The target is a transcriptional regulator with an XRE-family HTH domain from Mucilaginibacter sp. SG538B.

Target sequence: MGARKKAKPVTETEKEYFKRMGARLKFYRLLRGYTNYEAFANEFDFPRSTYGKYERGANITLLTLNRILKALEVEYDEFHSGLNSDSSD

Starting antibody Fv, numbered sequentially along each chain: VH: EVQLVESGGGLVQPGGSLRLSCAASGFTISGYLMHWVRQAPGKGLEWVASINLKVNLTSYADSVKGRFTISADTSKNTAYLQMNSLRAEDTAVYYCARDTTFFKGTELLPKTDYWGQGTLVTVSS VL: DIQMTQSPSSLSASVGDRVTITCRASQSVEDWFAWYQQKPGSAPSLLIYSATYLQSGVPSRFSGSRSGTDFTLTISSLQPEDFATYYCQQTVRGLPRTFGQGTKVEIK

This is the structural model for those sequences.
């Protein structure tokens, strides 16, 4: 039985990716007309404090993400499109 | 070069119909939020309608709901505004505009960066 | 709906003047806010997006700021090409994209 390895810390690049995901969740929530994230979370039975963390860049499981995307009516491929791409201002 | 060219404006009687076109070049409209914005002679700007084909979302100003329909044909890279039951107060120059989003660091920043030249719709007896 | 109250409705100024235009949102829009310039006979063009960011190609004499629900467009030294009408707009996703009524900047 091998020793369990300690998980590596989340890198700054990984933190940035989760923050971008959170920003896009917020974008689609607003696009669907839910100006209050707590109202959105309550309507679709997500815990409010946990959902708010996802919009702020908390790590999110694939299962939870798929459930949120279903509530937002956003295809998985569309949601992930361009998350790794930079845009200059 | 990004360009938007509106067409289909003209003179129409009250109660009539007209279809505006917004031909896009230099980008694919299916990846953007497209707007129609109008401006009555001597007046300010008024948002009319928006379409995002990626999520099948359309939205309309209250003043045009039930009368106007925004649509797009991705094979022609063109957005449309079907205007029915036209009224005198619909007289305006109609602009189409592109709304894009991009990341600046971790912020997702939207902007309406390109506008067409506009097409005039006159509703008069 | 979010109402955008823009002031003044018009102003007269000379080349070189500092010009300030304000816009108030009837409720919070965070930084979902833009400024546009429109010259007679032309389409609007984007000046400022996300309240404070200067659009590419726009001269640095233009700047935007936010304090709560109050937004300000400043032209630090007015130039002849800046005589135009300026519009604010809230850009909150999922809401009607309401504009202010406009501010006409005229040569004194």
């Amino acid at each position: 039985m091998g020793a369990r390895k300690k998980a590596k810390p989340v890198t700054e690049t990984e933190k940035e990716y989760f923050k971008r995901m959170g920003a896009r969740l917020k974008f689609y929530r607003l696009l669907r007309g839910y100006t209050n994230y707590e109202a959105f979370a309550n309507e679709f039975d997500f815990p409010r404090s946990t959902y708010g963390k996802y919009e702020r860049g908390a790590n999110i499981t694939l299962l939870t993400l798929n459930r949120i995307l279903k509530a937002l009516e956003v295809e998985y491929d569309e949601f992930h499109s361009g998350l790794n791409s930079d845009s200059s201002d | 070069e990004v360009q938007l060219v509106e067409s289909g404006g003209g003179l129409v009687q009250p109660g009539g119909s007209l279809r505006l076109s917004c031909a896009a070049s230099g980008f694919t409209i299916s990846g953007y939020l497209m707007h129609w914005v109008r401006q009555a002679p001597g007046k300010g700007l008024e948002w009319v309608a928006s379409i995002n084909l990626k999520v099948n979302l359309t939205s309309y100003a209250d003043s045009v709901k039930g009368r106007f329909t925004i649509s797009a044909d991705t094979s022609k890279n063109t957005a449309y505004l079907q205007m029915n039951s036209l009224r005198a107060e619909d007289t305006a120059v109609y602009y189409c505009a592109r709304d894009t989003t991009f990341f600046k660091g971790t912020e997702l920043l939207p902007k309406t960066d390109y506008w067409g030249q506009g097409t005039l719709v006159t509703v008069s007896s | 709906d979010i109402q955008m109250t823009q002031s003044p409705s018009s102003l007269s100024a000379s080349v070189g003047d500092r010009v300030t235009i304000t816009c108030r949102a009837s409720q919070s829009v965070e930084d979902w806010f833009a400024w546009y310039q429109q010259k007679p006979g032309s389409a609007p063009s984007l000046l400022i997006y996300s309240a404070t960011y200067l659009q590419s190609g726009v001269p640095s004499r233009f700047s935007g700021s936010r304090s709560g629900t109050d937004f300000t467009l400043t032209i630090s030294s007015l130039q002849p090409e800046d005589f135009a009408t300026y519009y604010c707009q809230q850009t909150v996703r999922g809401l009607p994209r309401t504009f202010g009524q406009g501010t006409k900047v005229e040569i004194k």

All structures and binding changes here are computed predictions, unconfirmed by measurement.

The first trial combines heavy-chain V55L + L108F with light-chain V92F. V55 rests on target Y28 and hydrogen-bonds to R32 through its backbone, L108 lies against target A23, R24 and F27, and V92 has no steady contact. Do these edits improve binding, or are they a liability?

They improve predicted binding and are carried forward. L55 adds target L31, F108 trades target R24 for K26, and F92 reaches target L30 and T35. Larger hydrophobic side chains probably cover the surface better, though no single edit can take the credit.

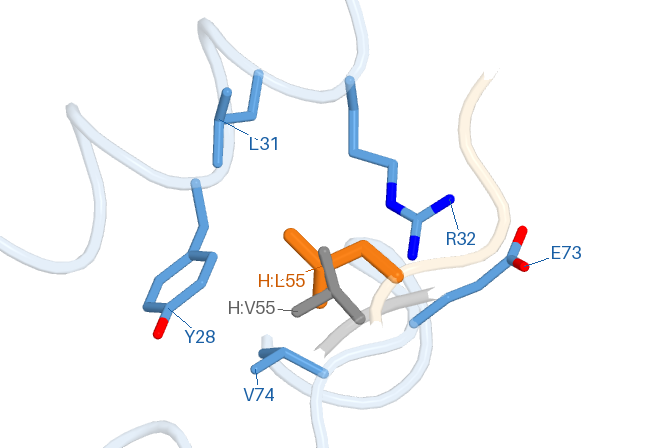
Heavy-chain V55L near target Y28, L31 and R32, with the old side chain gray, the new one orange and target residues blue. Here and below, any dashes link polar atoms that lie close in one sampled model; the description keeps to bonds found in a majority of the models.

Heavy-chain L57 touches target L31 and R32, while light-chain G94 shares a backbone hydrogen bond with target L30. Would you class L57F + G94N as affinity-enhancing, affinity-reducing or neutral?

Affinity-reducing, by prediction. The variant cannot be placed reliably on the target. Both edits add bulk near the end of a target helix, where room may be short.

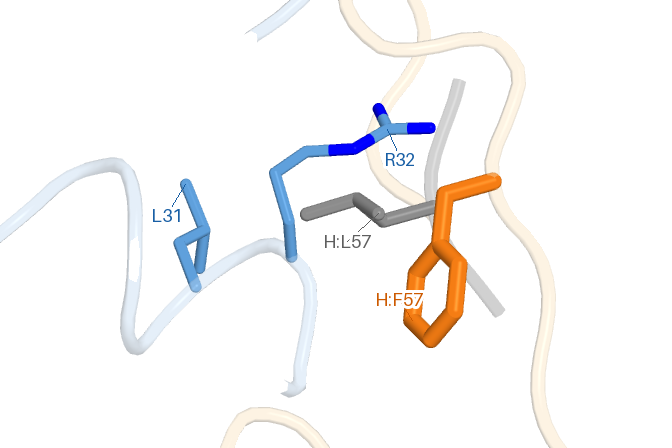
Heavy-chain L57F beside target L31 and R32.

Heavy-chain P110, in CDR-H3, makes no lasting contact with the target. Would you expect P110W to destabilise the complex?

No, the complex is predicted to be much more stable, and the edit is kept. W110 lies against target F27, L30 and L31, plausibly burying this hydrophobic patch. Heavy-chain F103 also regains target R20 and L83, although heavy-chain K54 loses its salt bridge to target E78. Removing proline may itself help the loop settle.

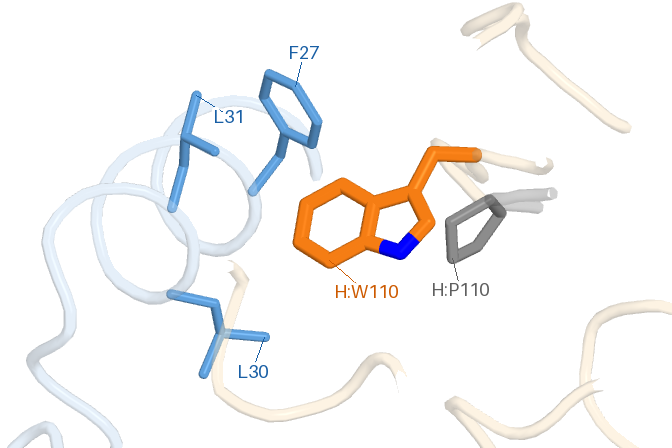
Heavy-chain P110W with target F27, L30 and L31.

Heavy-chain K104 only grazes target S87 and D89, and light-chain Y53 has no steady contact. Is K104S + Y53S harmful or helpful?

Very harmful, the prediction says. S104 brushes target D86, and S53 stays off the target. Heavy-chain F103 leaves target R20 and L83 for F27, and heavy-chain G105 loses its backbone hydrogen bond to R20. Either replaced residue may have supported CDR-H3 indirectly.

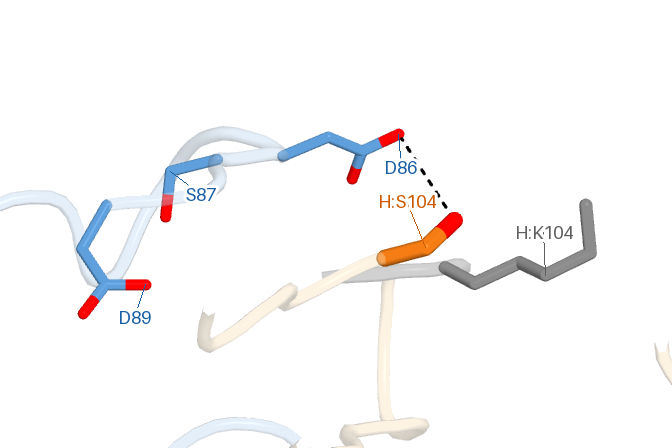
Heavy-chain K104S near target D86, S87 and D89.

Heavy-chain F102 touches target S88, light-chain F92 rests on target L30 and T35, and light-chain G94 skims target L30 and L31. Does F102Y + F92Y + G94D improve binding, or is it a liability?

It is a large predicted liability, leaving no dependable model of the complex. Aspartate may be poorly suited beside the target's leucines, but the added tyrosine hydroxyls could also contribute.

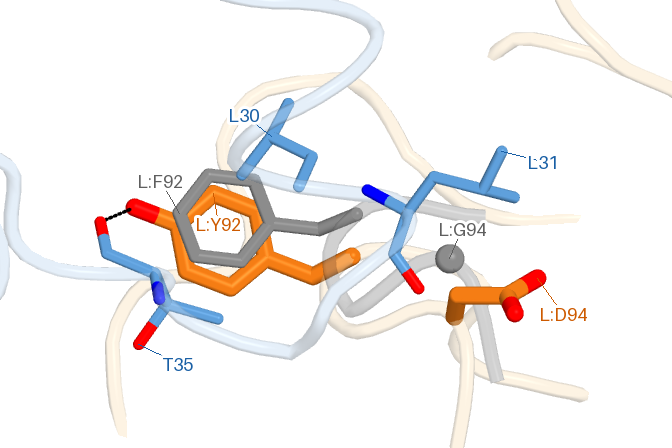
Light-chain F92Y + G94D with target L30, L31 and T35.

Heavy-chain F103 sits against target R20, R24 and L83, with a backbone hydrogen bond to S88. Is F103Y affinity-enhancing, affinity-reducing or neutral?

About neutral in the prediction, so phenylalanine stays. Y103 keeps the packing, adds hydrogen bonds to target R24 and the R20 backbone, and shifts its backbone bond to S87. The new bonds may only repay the cost of taking a hydroxyl out of water.

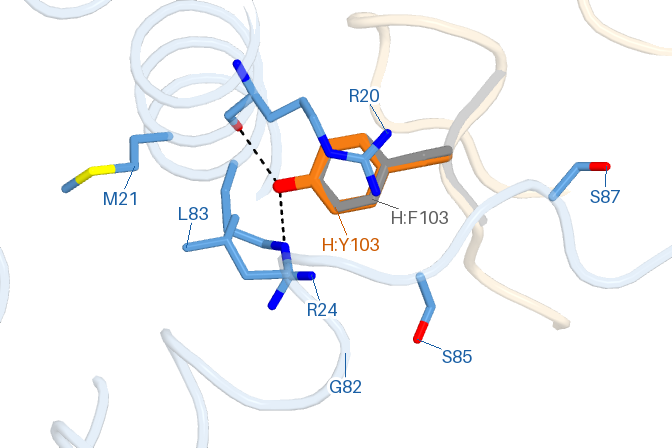
Heavy-chain F103Y among target R20, R24, L83 and S87.

Light-chain F92 covers target L30 and T35. Would you expect F92T to destabilise the complex?

Yes, the modelled complex is less stable. T92 loses target L30 and scarcely reaches T35, while light-chain R93 moves from target T35 to F27, L30 and L31. Like the original valine, threonine seems too short to span the surface that the ring covers.

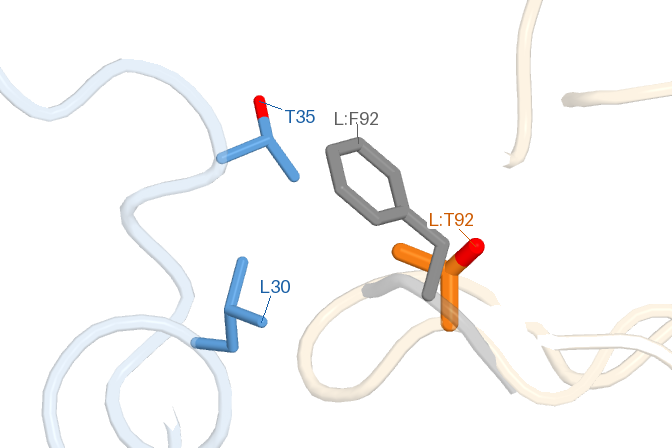
Light-chain F92T beside target L30 and T35.

Neither heavy-chain Y32 nor light-chain Y53 steadily touches the target. Is Y32H + Y53S harmful or helpful?

Very harmful, as computed. Neither new residue gains a contact, yet heavy-chain F103 and G105 again let go of target R20. Both trials containing Y53S show this shift, suggesting that Y53 supports the loop, although that edit is never tested alone.

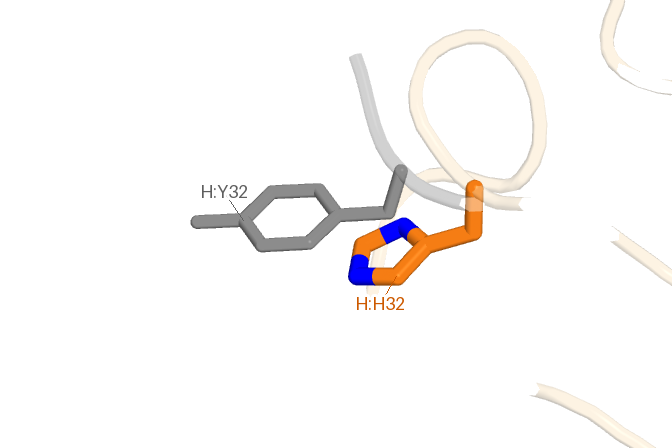
Heavy-chain Y32H, with no target residue close enough to be drawn.

Heavy-chain F108 lies on target A23, R24 and F27, and heavy-chain W110 on target F27, L30 and L31. Does F108Y + W110L improve binding, or is it a liability?

It improves predicted binding and becomes the best design so far. Y108 keeps the same partners, L110 has no steady contact, and light-chain W32 picks up target F27. These contacts do not readily explain the gain. Tryptophan's packing appears dispensable, so its earlier benefit may have come partly from replacing proline.

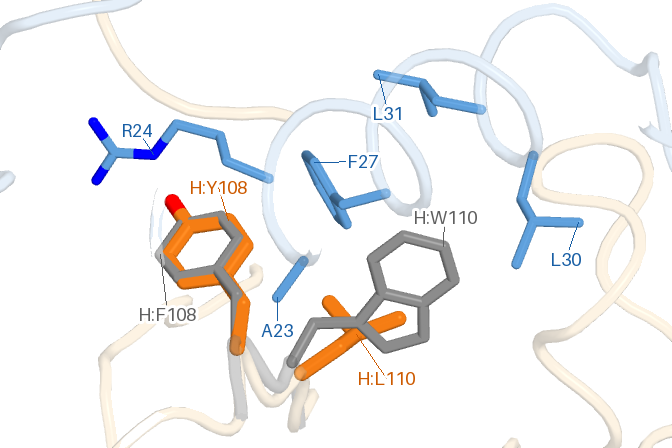
Heavy-chain F108Y + W110L with target A23, R24, F27, L30 and L31.

Heavy-chain F102 contacts target S87 and S88, heavy-chain T106 contacts target E16 and K19, and light-chain S56 grazes target D89. Would you call F102S + T106W + S56N affinity-enhancing, affinity-reducing or neutral?

Strongly affinity-reducing, by prediction. S102 and N56 hold no steady contacts, W106 exchanges target E16 for R20, and heavy-chain F103 loses target R20 and L83. Removing one ring and adding a larger one nearby may displace the loop.

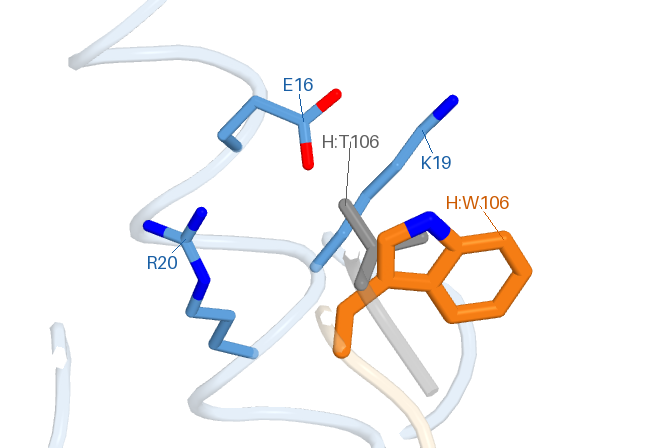
Heavy-chain T106W near target E16, K19 and R20.

Heavy-chain F103 meets target R20, R24 and L83, heavy-chain T106 meets target E16 and K19, and light-chain E30 forms a salt bridge with target K26. Would you expect F103V + T106Y + E30Y to destabilise the complex?

Yes, it is predicted to be greatly destabilised, with no trustworthy arrangement. Valine probably cannot fill the ring's space, and Y30 lacks the charge for a salt bridge, but the edits' effects cannot be separated.

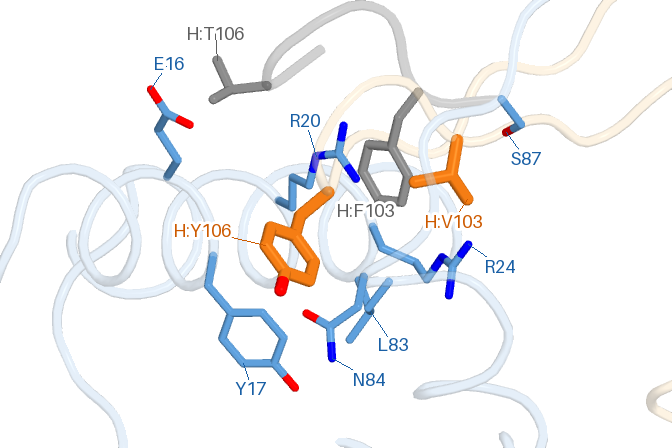
Heavy-chain F103V + T106Y laid onto the earlier design's pose, with target E16, R20, R24 and L83.

Heavy-chain L55 touches target Y28 and V74 and bonds to R32 through its backbone. Heavy-chain F102 rests on target S87 and S88, and heavy-chain Y108 on target A23, R24 and F27. Is L55V + F102G + Y108F harmful or helpful?

Very harmful in the prediction, and the new contacts cannot be trusted. V55 and F108 both appeared in earlier designs with defined interfaces, so suspicion falls on F102G, which removes a ring and may loosen the backbone.

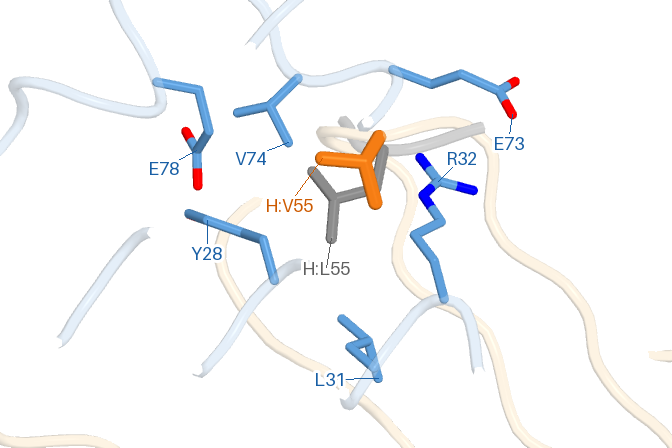
Heavy-chain L55V laid onto the earlier design's pose, with target Y28, R32 and V74.

The backbone of heavy-chain G105 hydrogen-bonds to target R20. Does G105R improve binding, or is it a liability?

It is a severe predicted liability, and no convincing placement emerges. Arginine brings bulk and positive charge next to the target's own arginine, and the loop may also need a backbone shape that glycine adopts most easily.

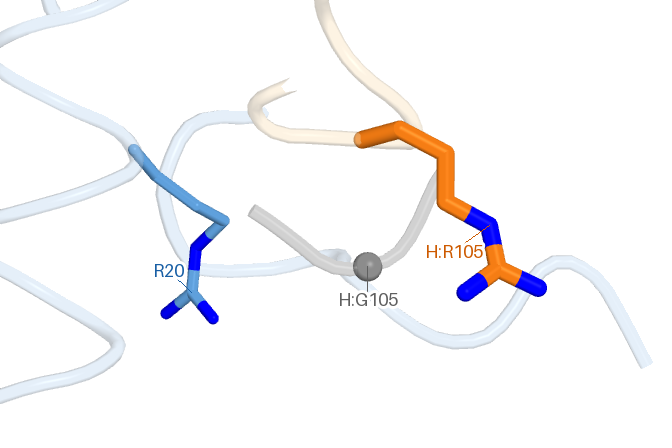
Heavy-chain G105R beside target R20.

Heavy-chain K111 forms a salt bridge with target D89, and light-chain R93 leans on target T35. Is K111Y + R93T affinity-enhancing, affinity-reducing or neutral?

Strongly affinity-reducing, as modelled. T93 still touches target T35, but Y111 loses the salt bridge, and heavy-chain F103 and G105 release target R20. The charge pair may help position CDR-H3, though R93T could share the blame.

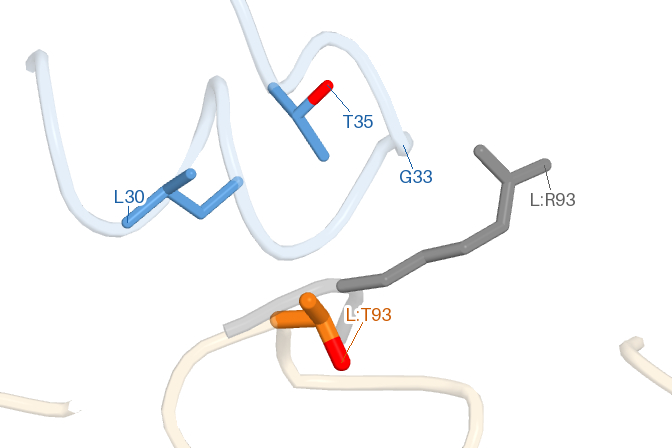
Light-chain R93T near target L30, G33 and T35.

Light-chain S56 only just reaches target D89. Would you expect S56T to destabilise the complex?

No, predicted stability stays about the same, and serine is retained. T56 makes the same glancing contact, so an extra methyl group at the rim probably matters little.

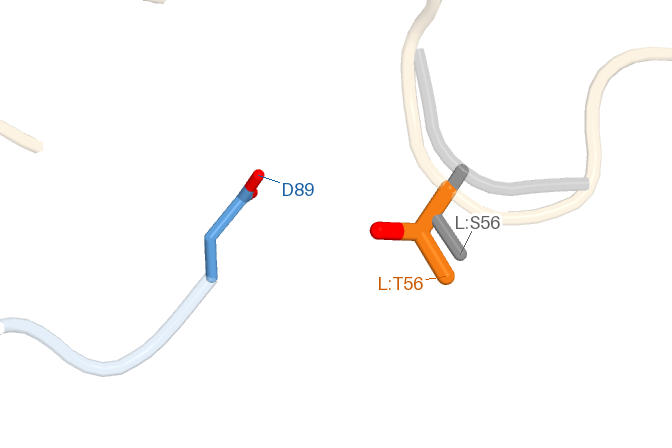
Light-chain S56T beside target D89.

Heavy-chain Y108 lies across target A23, R24 and F27. Is Y108H harmful or helpful?

Very harmful, according to the prediction, with no reliable bound structure. Leucine, phenylalanine and tyrosine have all been accommodated here, so a ring alone seems insufficient. Histidine is probably too polar for this helix face.

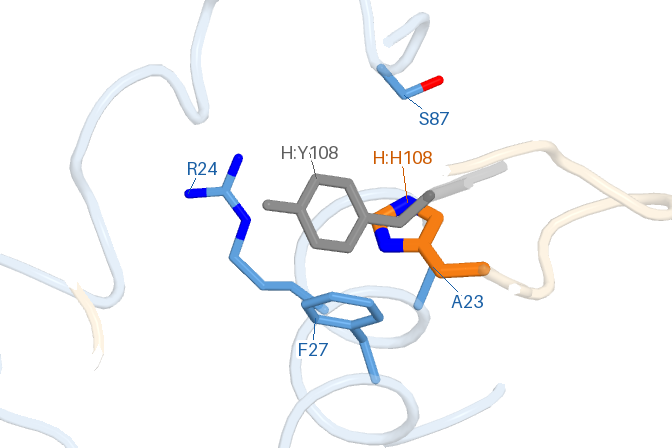
Heavy-chain Y108H with target A23, R24 and F27.

Heavy-chain L57 touches target L31, heavy-chain T106 touches target E16 and K19, and heavy-chain Y108 covers target A23, R24 and F27. Does L57E + T106V + Y108Q improve binding, or is it a liability?

It is a major predicted liability, and the binder's position becomes uncertain. Glutamate and glutamine put polar groups against largely hydrophobic surfaces, a likely cost that echoes Y108H. Losing the T106 hydroxyl may add to it.

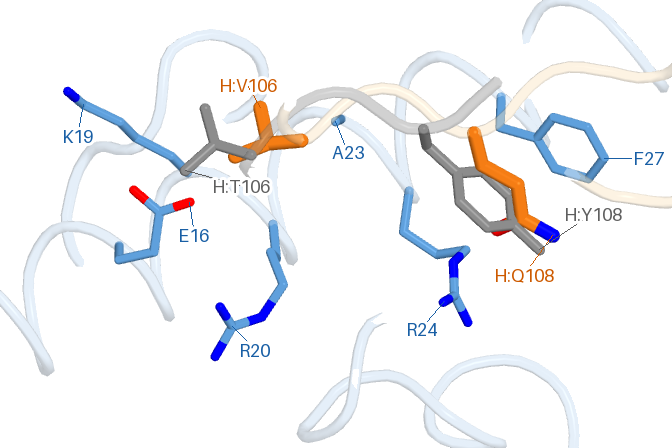
Heavy-chain T106V + Y108Q with target E16, K19, A23, R24 and F27.

Heavy-chain T106 sits against target E16 and K19, while light-chain S56 brushes target D89. Would you class T106H + S56N as affinity-enhancing, affinity-reducing or neutral?

Affinity-reducing, by prediction. H106 keeps both partners and adds hydrogen bonds to target E16, and N56 still brushes target D89. However, heavy-chain L55 loses target V74, and light-chain G94 loses its backbone bond to target L30. A local gain may come at the expense of fit elsewhere.

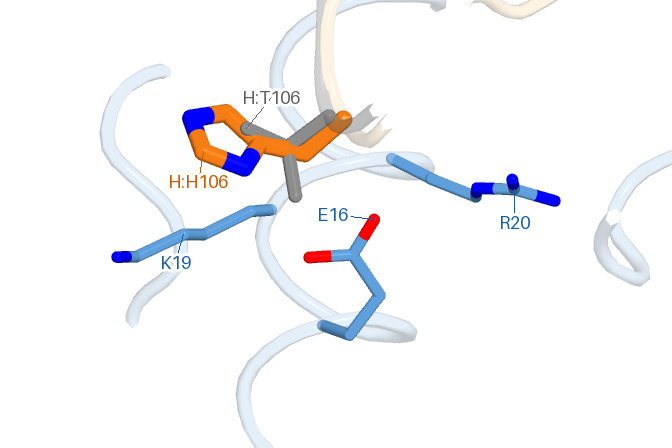
Heavy-chain T106H near target E16, K19 and R20.

The best design overall comes from the F108Y + W110L trial. Relative to the start, it carries heavy-chain V55L + L108Y + P110L and light-chain V92F, and it is predicted to bind far better, with a confidently modelled interface.

Final sequence: VH: EVQLVESGGGLVQPGGSLRLSCAASGFTISGYLMHWVRQAPGKGLEWVASINLKLNLTSYADSVKGRFTISADTSKNTAYLQMNSLRAEDTAVYYCARDTTFFKGTEYLLKTDYWGQGTLVTVSS VL: DIQMTQSPSSLSASVGDRVTITCRASQSVEDWFAWYQQKPGSAPSLLIYSATYLQSGVPSRFSGSRSGTDFTLTISSLQPEDFATYYCQQTFRGLPRTFGQGTKVEIK

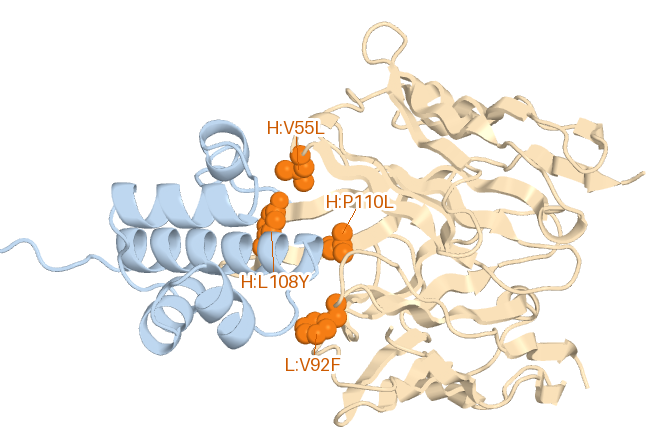
The whole final complex, with the target pale blue, the binder pale orange and side chains that differ from the start as orange spheres.

The predictions favor hydrophobic cover along the target helix from A23 to L31. That means tyrosine or phenylalanine at heavy-chain 108, leucines at heavy-chain 55 and 57, and the rings of light-chain W32 and F92. Heavy-chain 103 suits phenylalanine or tyrosine against target R20, R24 and L83, while heavy-chain F102 covers the target's tail. Designs with leucine or tryptophan at heavy-chain 110 fare better than those with proline.

Around this core, the predictions favor keeping the salt bridges from light-chain E30 to target K26 and from heavy-chain K111 to target D89, a compact threonine at heavy-chain 106, and the backbone-bonding glycines at heavy-chain 105 and light-chain 94. Several of these preferences rest only on combined edits. The clearest things to avoid are a polar replacement such as histidine at heavy-chain 108, arginine at heavy-chain 105 and a short side chain at light-chain 92. Residues without a steady target contact, such as light-chain Y53, also deserve caution, because they may hold CDR-H3 in place.